Interviewer: The target is an Lrp/AsnC family transcriptional regulator from Actinomycetota. Its site consists of an exposed strand and a neighbouring helix.

The target sequence is: MYSYGRVREGEASFLGGETVKAFVLIKVEPGKIREAFEAISGMRSVVETYCITGPDDIIAVLESDDAKGVSEVVIADLHDVQGIKGTDTRIVVELP

The starting minibinder, 64 residues long, is: GEPDEKVIKVSMPAPDGRTNTATLVAEGDDATIEDADGEEDEEFREFLEFWIRLILEARRRRRA

Backbone model:
């Protein structure tokens, strides 16, 4: 009996009704990283933002009520920021 | 416009424990899937189609 915390039968869909967390790796044009960081940090659903070393420049932590919310922030909001060249969105897997 | 192509990658878990991945490229009024692993997963295909639709809608709004 798994009445609490149980996914409904036949609905193992990532897209439906569950709170979603994602890490987004962001490439930014040199010289625009500070501006991008500040813009990203103020976005809805963005709960943490860091400048990082390596092949990407910024990592943002997103939390939303569903996967559609993550998708909308990435596509409509993040990519509207000047200097963003690309994103890599990693959806968090929740382990039981 | 001024911004060149945008590269948009996404990875999400599959029910069988694999990781489904895709690279989307947006340029001008077009969006394409350049590289994808896991397209046999119907849910992943629907997710990618949703992302493509969002990309095209966002770029259309910027022109208006």

How do they meet?

Designer: All structures and binding changes here come from computation, not measurement. The binder's first strand pairs with target Lys85, Thr87, Thr89 and Ile91, while its helix lies against target Lys68, Ser71, Glu72 and Ile75. Each round makes substitutions in the parent, meaning the best binder so far.

Interviewer: Is p.Glu2Pro/p.Lys6Gln likely to gain or lose affinity?

Designer: It is predicted to lose a great deal. Binder Lys6, on the first strand, hydrogen-bonds to the backbone of target His79 and rests against Ile84 and Lys85; binder Glu2, in a loop, has no steady contact. The variant cannot be placed reliably, and neither substitution can be blamed alone.

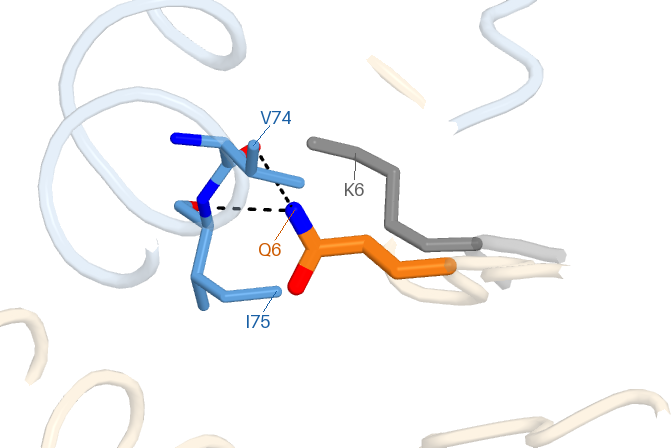
Binder p.Lys6Gln near target Val74 and Ile75, with the parent overlaid on the new pose, the old side chain gray, the new orange and target residues blue. Each close-up shows one of several predicted models, with close polar atoms joined by dashes; some don't hold up in repeat predictions, and the text doesn't count them.

Interviewer: Does p.Glu5Ile/p.Phe50Arg help or hurt?

Designer: It hurts predicted binding. Phe50 on the binder helix covers target Lys68 and Ser71, whereas arginine only grazes Ser71, and binder Leu54 loses target Glu72. A positive charge may sit poorly beside that lysine. Binder loop position 5 brushes target Lys85 either way.

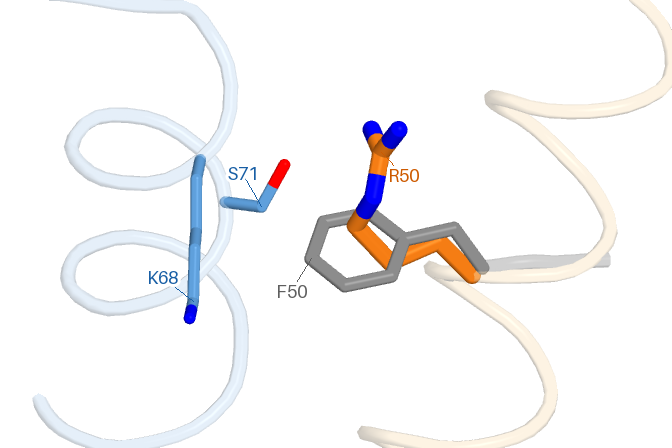
Binder p.Phe50Arg with target Lys68 and Ser71.

Interviewer: Does p.Lys9Glu/p.Phe47Asn undermine what the parent does well?

Designer: Yes, severely, in the prediction. Binder Lys9 pairs its backbone with target Thr87 and Thr89 and lies against Asp88, which glutamate might repel. The binder helix also loses Phe47, which skims target Ala67 and Ser71. No dependable pose emerges to show which matters.

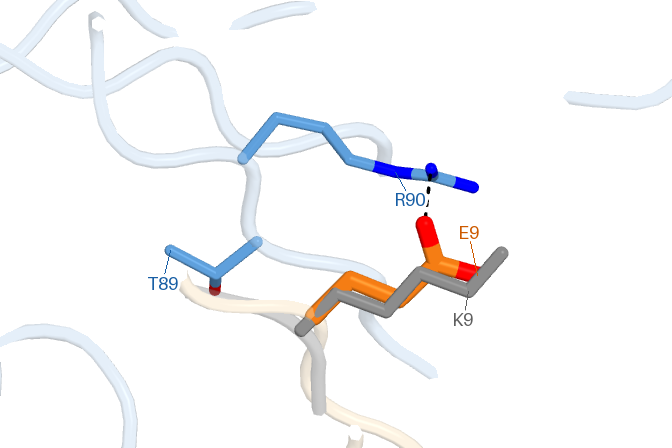
Binder p.Lys9Glu near target Thr89 and Arg90, with the parent overlaid on the new pose.

Interviewer: Would p.Pro13Ile/p.Arg62Val bind better or worse than the parent?

Designer: Far worse, as modelled. Binder Pro13, on the first strand, meets target Ile91 and Val93, while Arg62 on the binder helix forms a salt bridge with target Asp80. Valine cannot supply that charge, which may contribute, but the variant's placement is uncertain.

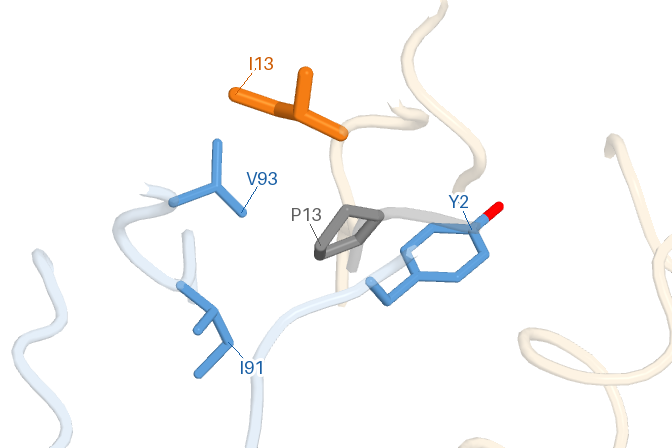
Binder p.Pro13Ile with target Tyr2, Ile91 and Val93.

Interviewer: Does p.Lys6Arg/p.Trp51Ala reduce binding?

Designer: Yes, predicted binding falls sharply, with no reliable pose. Trp51 on the binder helix hydrogen-bonds to target Ser71 and touches Val74, Ile75 and Thr89. Alanine removes both the ring and its hydrogen-bond donor. Arginine keeps the charge at binder position 6, though it could still contribute.

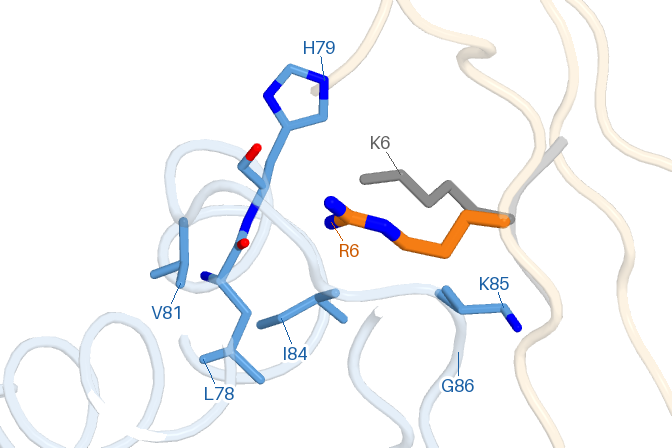
Binder p.Lys6Arg with target His79, Ile84 and Lys85.

Interviewer: Should p.Lys6Glu/p.Ala31Val gain or lose affinity?

Designer: A large loss is expected. The charge reverses where binder Lys6 meets the target's His79 backbone, and glutamate cannot donate that hydrogen bond. Binder Ala31, on the third strand, has no stable contact. Without a trustworthy pose, the cause stays open.

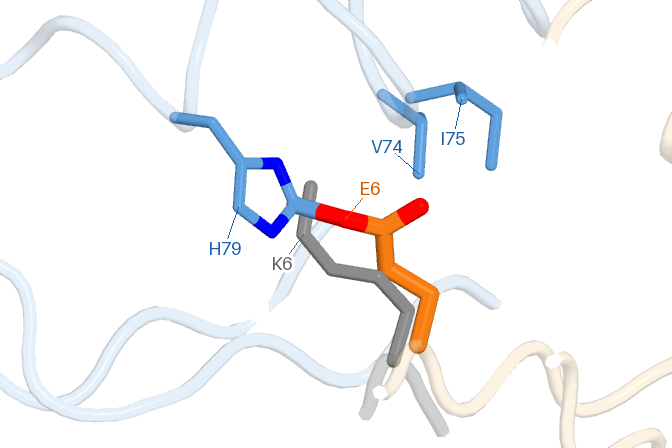
Binder p.Lys6Glu near target Val74, Ile75 and His79, with the parent overlaid on the new pose.

Interviewer: Is p.Ile8Ser/p.Arg62His a help or a hindrance?

Designer: A major hindrance to predicted binding, leaving the docking unresolved. Binder Ile8 reaches from the first strand to target Ile75 and His79. Small, polar serine probably covers them poorly, and mostly neutral histidine is an unlikely salt-bridge partner for target Asp80.

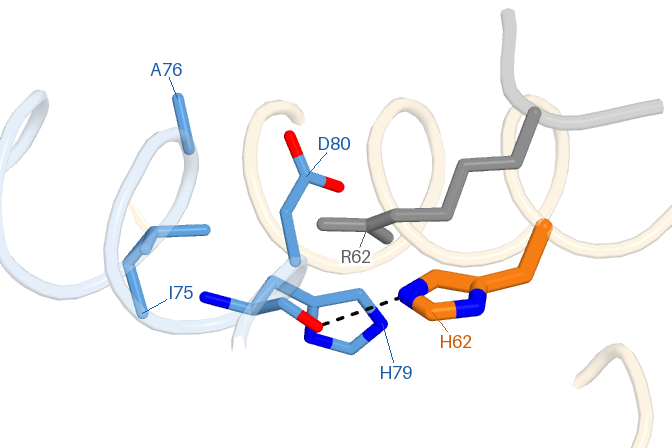
Binder p.Arg62His with target Ala76, His79 and Asp80.

Interviewer: Does p.Val7Ala/p.Pro13Tyr weaken the parent's hold?

Designer: Yes, the modelled hold is much weaker, with no clear pose. Binder Val7 pairs with the backbone of target Lys85 and Thr87, and alanine favors strands less. Tyrosine may also crowd target Ile91 and Val93, where proline fits.

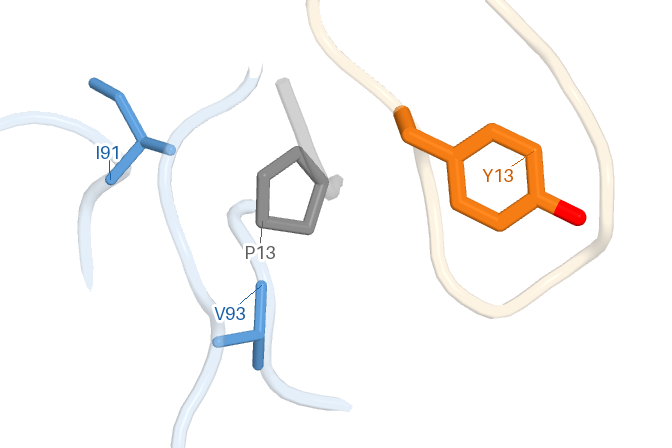
Binder p.Pro13Tyr with target Ile91 and Val93.

Interviewer: How would p.Lys6Ile/p.Thr21Ser compare with the parent?

Designer: It is predicted to bind far worse. Isoleucine cannot reproduce lysine's hydrogen bond to target His79, while binder Thr21, on the second strand, has no regular contact to lose. The new arrangement is too uncertain to confirm a cause.

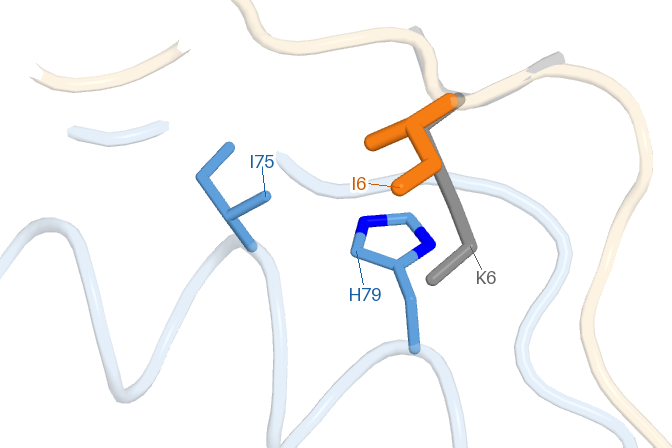
Binder p.Lys6Ile near target Ile75 and His79, with the parent overlaid on the new pose.

Interviewer: Does p.Lys6Gln/p.Leu56Lys lower affinity?

Designer: Yes, computed affinity drops steeply, and no convincing pose remains. The lysine beside target His79 is replaced again. Binder Leu56 makes no lasting target contact, so a charge there might instead disturb how the helix packs within the binder.

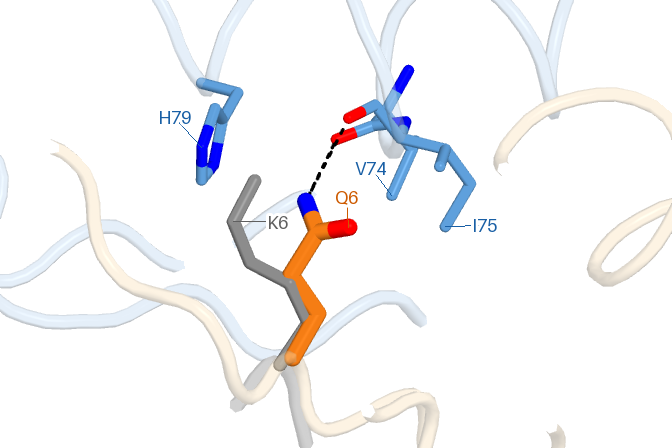
Binder p.Lys6Gln near target Val74, Ile75 and His79, with the parent overlaid on the new pose.

Interviewer: Is affinity likely to rise or fall with p.Glu2Pro/p.Val10Ile?

Designer: It is predicted to rise, and this becomes the parent. Binder Ile10 rests on target Thr89 as valine does, and Pro2 has no steady contact. Binder Arg62 gains a hydrogen bond to the target's His79 backbone, while binder Met12 and Trp51 lose target Ile91 and Thr89, respectively. These mixed changes don't clearly explain the gain.

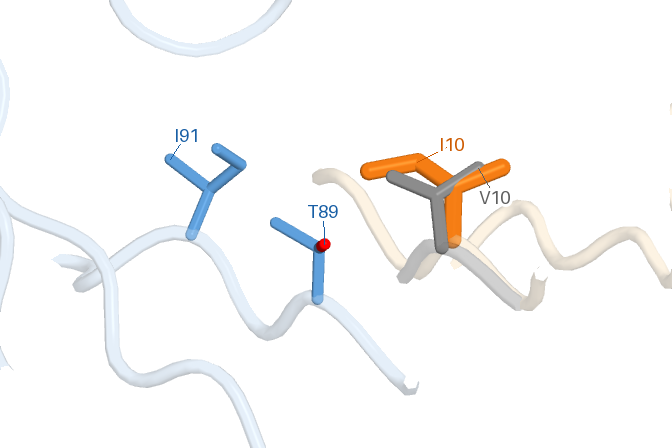
Binder p.Val10Ile with target Thr89 and Ile91.

Interviewer: Does p.Ser11Leu/p.Trp51Leu help or hurt?

Designer: It hurts badly in the prediction, which finds no secure placement. Binder Ser11 pairs its backbone with target Thr89 and Ile91, and leucine adds bulk there. At binder position 51, leucine stays hydrophobic but cannot hydrogen-bond to target Ser71. Either could matter.

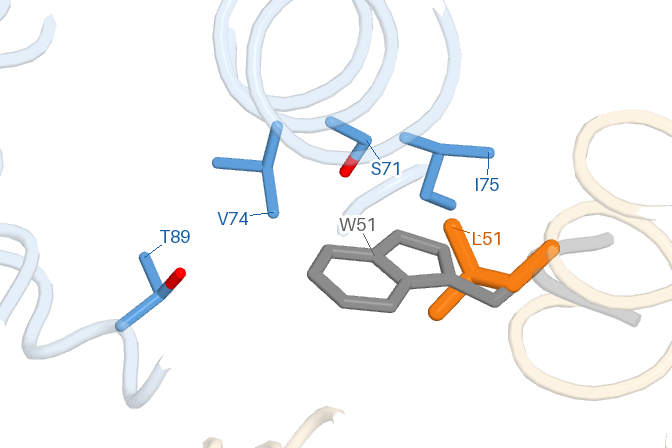
Binder p.Trp51Leu with target Ser71, Val74, Ile75 and Thr89.

Interviewer: Does p.Lys6Gln/p.Trp51Asn undermine the parent's strengths?

Designer: No, it is predicted to build on them, and both substitutions carry forward. Binder Asn51 keeps the hydrogen bond to target Ser71 and the contact with Ile75, though not Val74. Alanine and leucine lack that bonding ability, suggesting it matters more than bulk, although none is tested alone. Binder Gln6 only brushes target His79, so lysine is not essential there.

Elsewhere, binder Phe47 settles onto target Ala67 and Lys68, and binder Met12 regains target Ile91. Binder Val7, Ile8 and Ile10 loosen from target Lys85, Ile75 and Thr89, respectively.

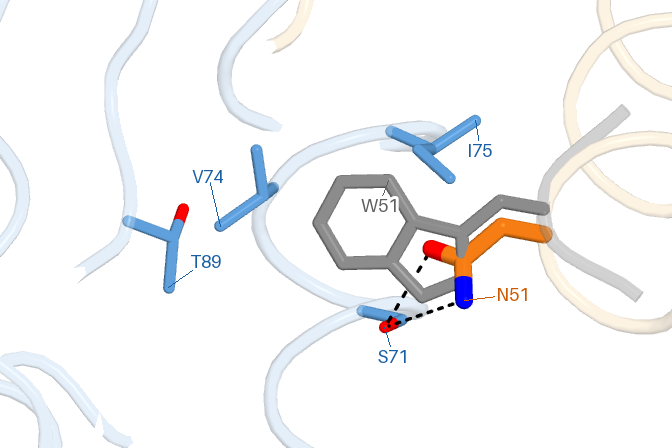
Binder p.Trp51Asn with target Ser71, Val74, Ile75 and Thr89.

Interviewer: Would p.Ile8Met/p.Arg62Lys bind better or worse?

Designer: Neither; predicted binding is about the same, so the parent stays. Methionine still lies against target His79, and lysine keeps the salt bridge with target Asp80. Unlike serine and histidine earlier, this pair preserves a hydrophobic side chain and a positive charge, which probably explains the tolerance.

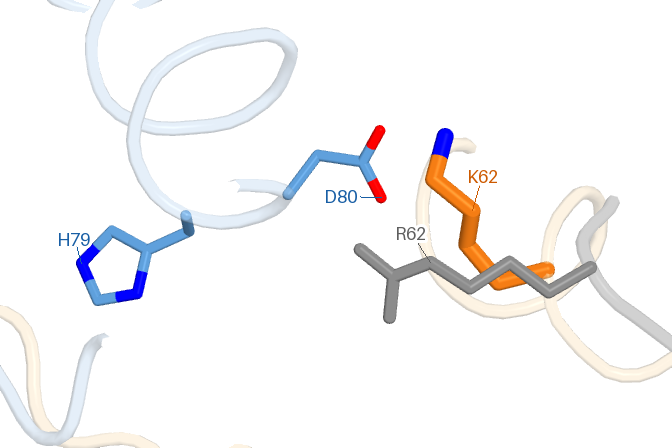
Binder p.Arg62Lys with target His79 and Asp80.

Interviewer: Does p.Ile10Met/p.Phe47Pro reduce binding?

Designer: No, modelled binding holds, and the parent is retained. Binder position 10 still skims target Thr89, but proline gives up target Ala67 and Lys68. The pose shifts: the binder strand loses target Ile91, while binder Pro2 reaches target Asp80 and binder Pro3 meets target Glu29 and Gly83. The gains may offset the losses.

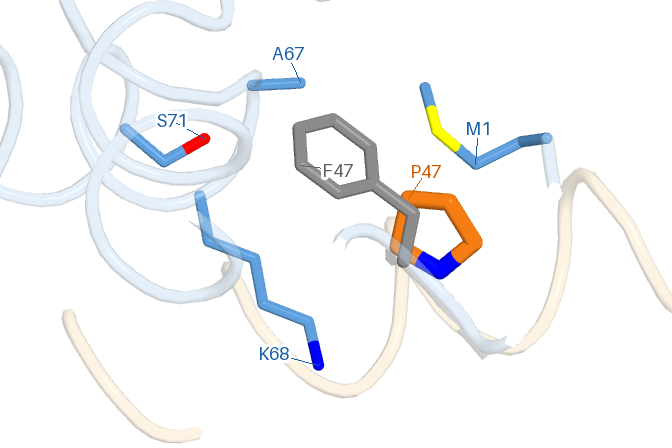
Binder p.Phe47Pro with target Ala67, Lys68 and Ser71.

Interviewer: Is p.Val7Pro/p.Phe44Tyr likely to gain or lose affinity?

Designer: A heavy loss is predicted. Binder Pro7 keeps the backbone bond to target Thr87 and touches Gly86, and binder Gln6 gains a hydrogen bond to target His79. Position 44 on the binder helix has no steady contact either way. The contacts don't explain the loss; proline, lacking a backbone amide hydrogen, may suit this pairing strand poorly.

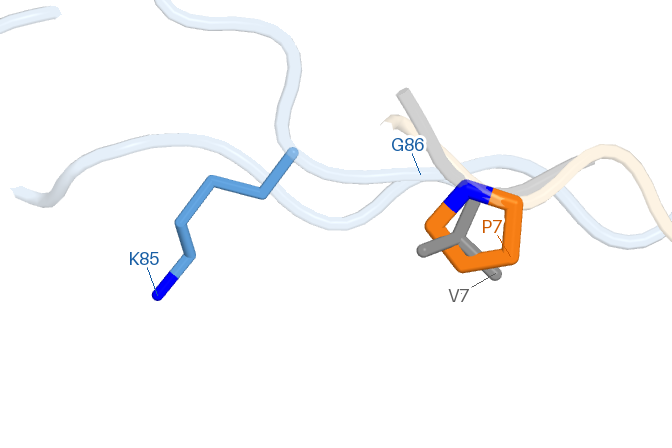
Binder p.Val7Pro with target Lys85 and Gly86.

Interviewer: Would p.Glu43Val/p.Phe44Leu help or hurt?

Designer: It is expected to hurt. On the binder helix, position 43 trades target Tyr2 for Tyr4, which the new leucine also touches, and binder Met12 loses target Ile91. Hydrophobic contact with that tyrosine apparently does not repay what is given up.

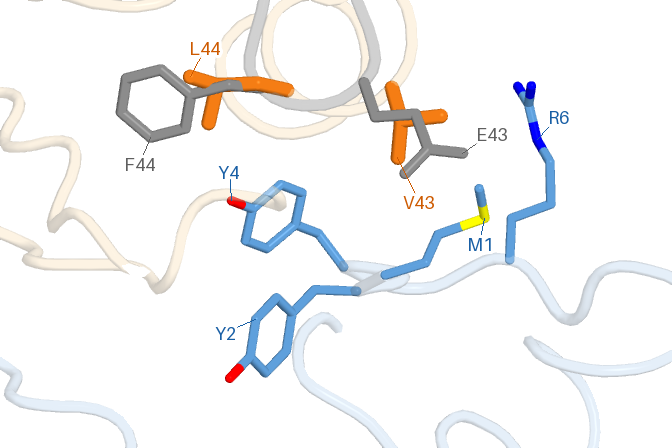
Binder p.Glu43Val/p.Phe44Leu with target Tyr2 and Tyr4.

Interviewer: Does p.Leu54Phe/p.Ile55His undercut the parent?

Designer: Yes, predicted binding is far weaker. Binder Leu54 lies across target Ser71, Glu72 and Ile75; phenylalanine exchanges Ser71 for Ala76. Histidine puts a polar ring against target Ile75, where isoleucine offers a hydrophobic match. Binder Ser11 loses backbone pairing with target Thr89 and Ile91, and binder Met12 loses Ile91 too, despite new hydrogen bonds to the target backbone at Thr89 and Ala76. The two rings may fit poorly between the helices.

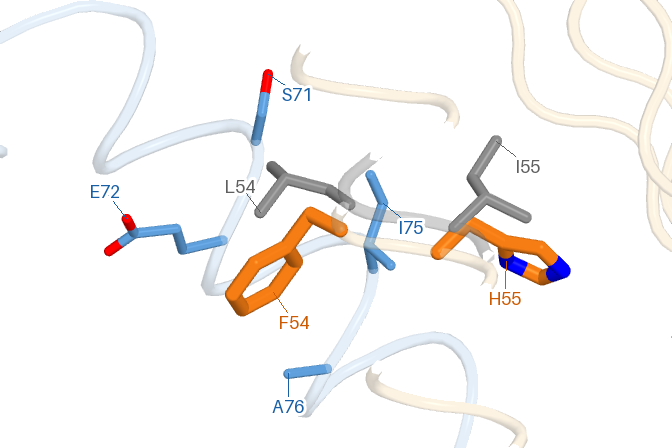
Binder p.Leu54Phe/p.Ile55His with target Ser71, Glu72, Ile75 and Ala76.

Interviewer: Would p.Ile10Thr/p.Thr21Ser bind better or worse than the parent?

Designer: Better, by prediction, and both substitutions are kept. Binder Thr10, branched and strand-friendly like isoleucine, still only grazes target Thr89, and binder Ser21 has no stable contact. Binder Pro2 gains target Asp80, and binder Pro3 gains target Glu29 and Gly83, while binder Ser11 loses its backbone pairing and Met12 leaves target Ile91. A similar exchange accompanies p.Ile10Met/p.Phe47Pro without benefit, so it doesn't fully explain this gain.

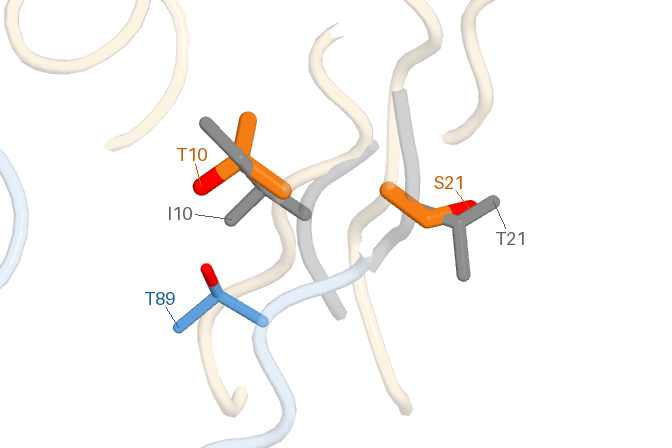
Binder p.Ile10Thr/p.Thr21Ser with target Thr89.

Interviewer: Which design is best overall?

Designer: The one carrying p.Glu2Pro/p.Lys6Gln/p.Val10Thr/p.Thr21Ser/p.Trp51Asn. Its predicted binding is far better than the starting design's, and its interface is modelled with confidence.

Its sequence is: GPPDEQVIKTSMPAPDGRTNSATLVAEGDDATIEDADGEEDEEFREFLEFNIRLILEARRRRRA

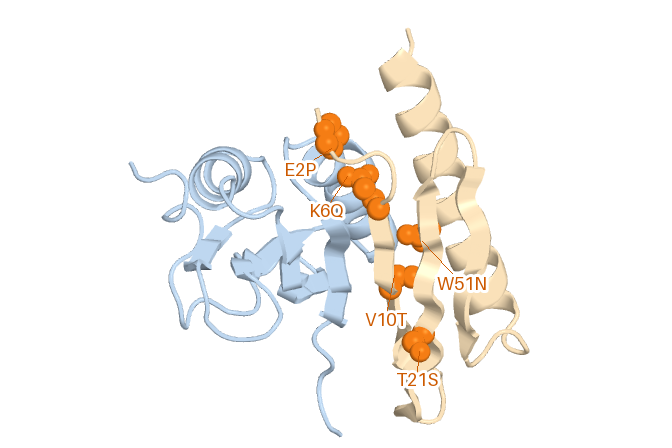
The whole final complex, with the target pale blue, the binder pale orange and side chains that differ from the start as orange spheres.

Interviewer: What does this target want from a binder?

Designer: The predictions favor a strand whose positions 7 and 9 pair with the backbone of target Lys85, Thr87 and Thr89. Along that binder strand, they favor valine at 7, a hydrophobic residue at 8 against target His79, lysine at 9 beside target Asp88, a branched residue such as threonine at 10, and proline at 13 against target Val93. Binder Gln6 bonds to the backbone of target His79 and Ile84 in the best design, but fares well only in designs that also carry Asn51.

On the binder helix, they favor phenylalanine at 50 against target Lys68, a hydrogen-bonding side chain at 51 for target Ser71, aliphatic residues at 54 and 55 over target Ile75, and a positive charge at 62 for target Asp80.

They disfavor variants with proline or alanine at binder position 7, serine at 8, an acid at 6 or 9, extra bulk at 13, arginine at 50, alanine or leucine at 51, rings at 54 and 55, or no charge at 62. Because the substitutions come in pairs, each single-position preference remains an inference.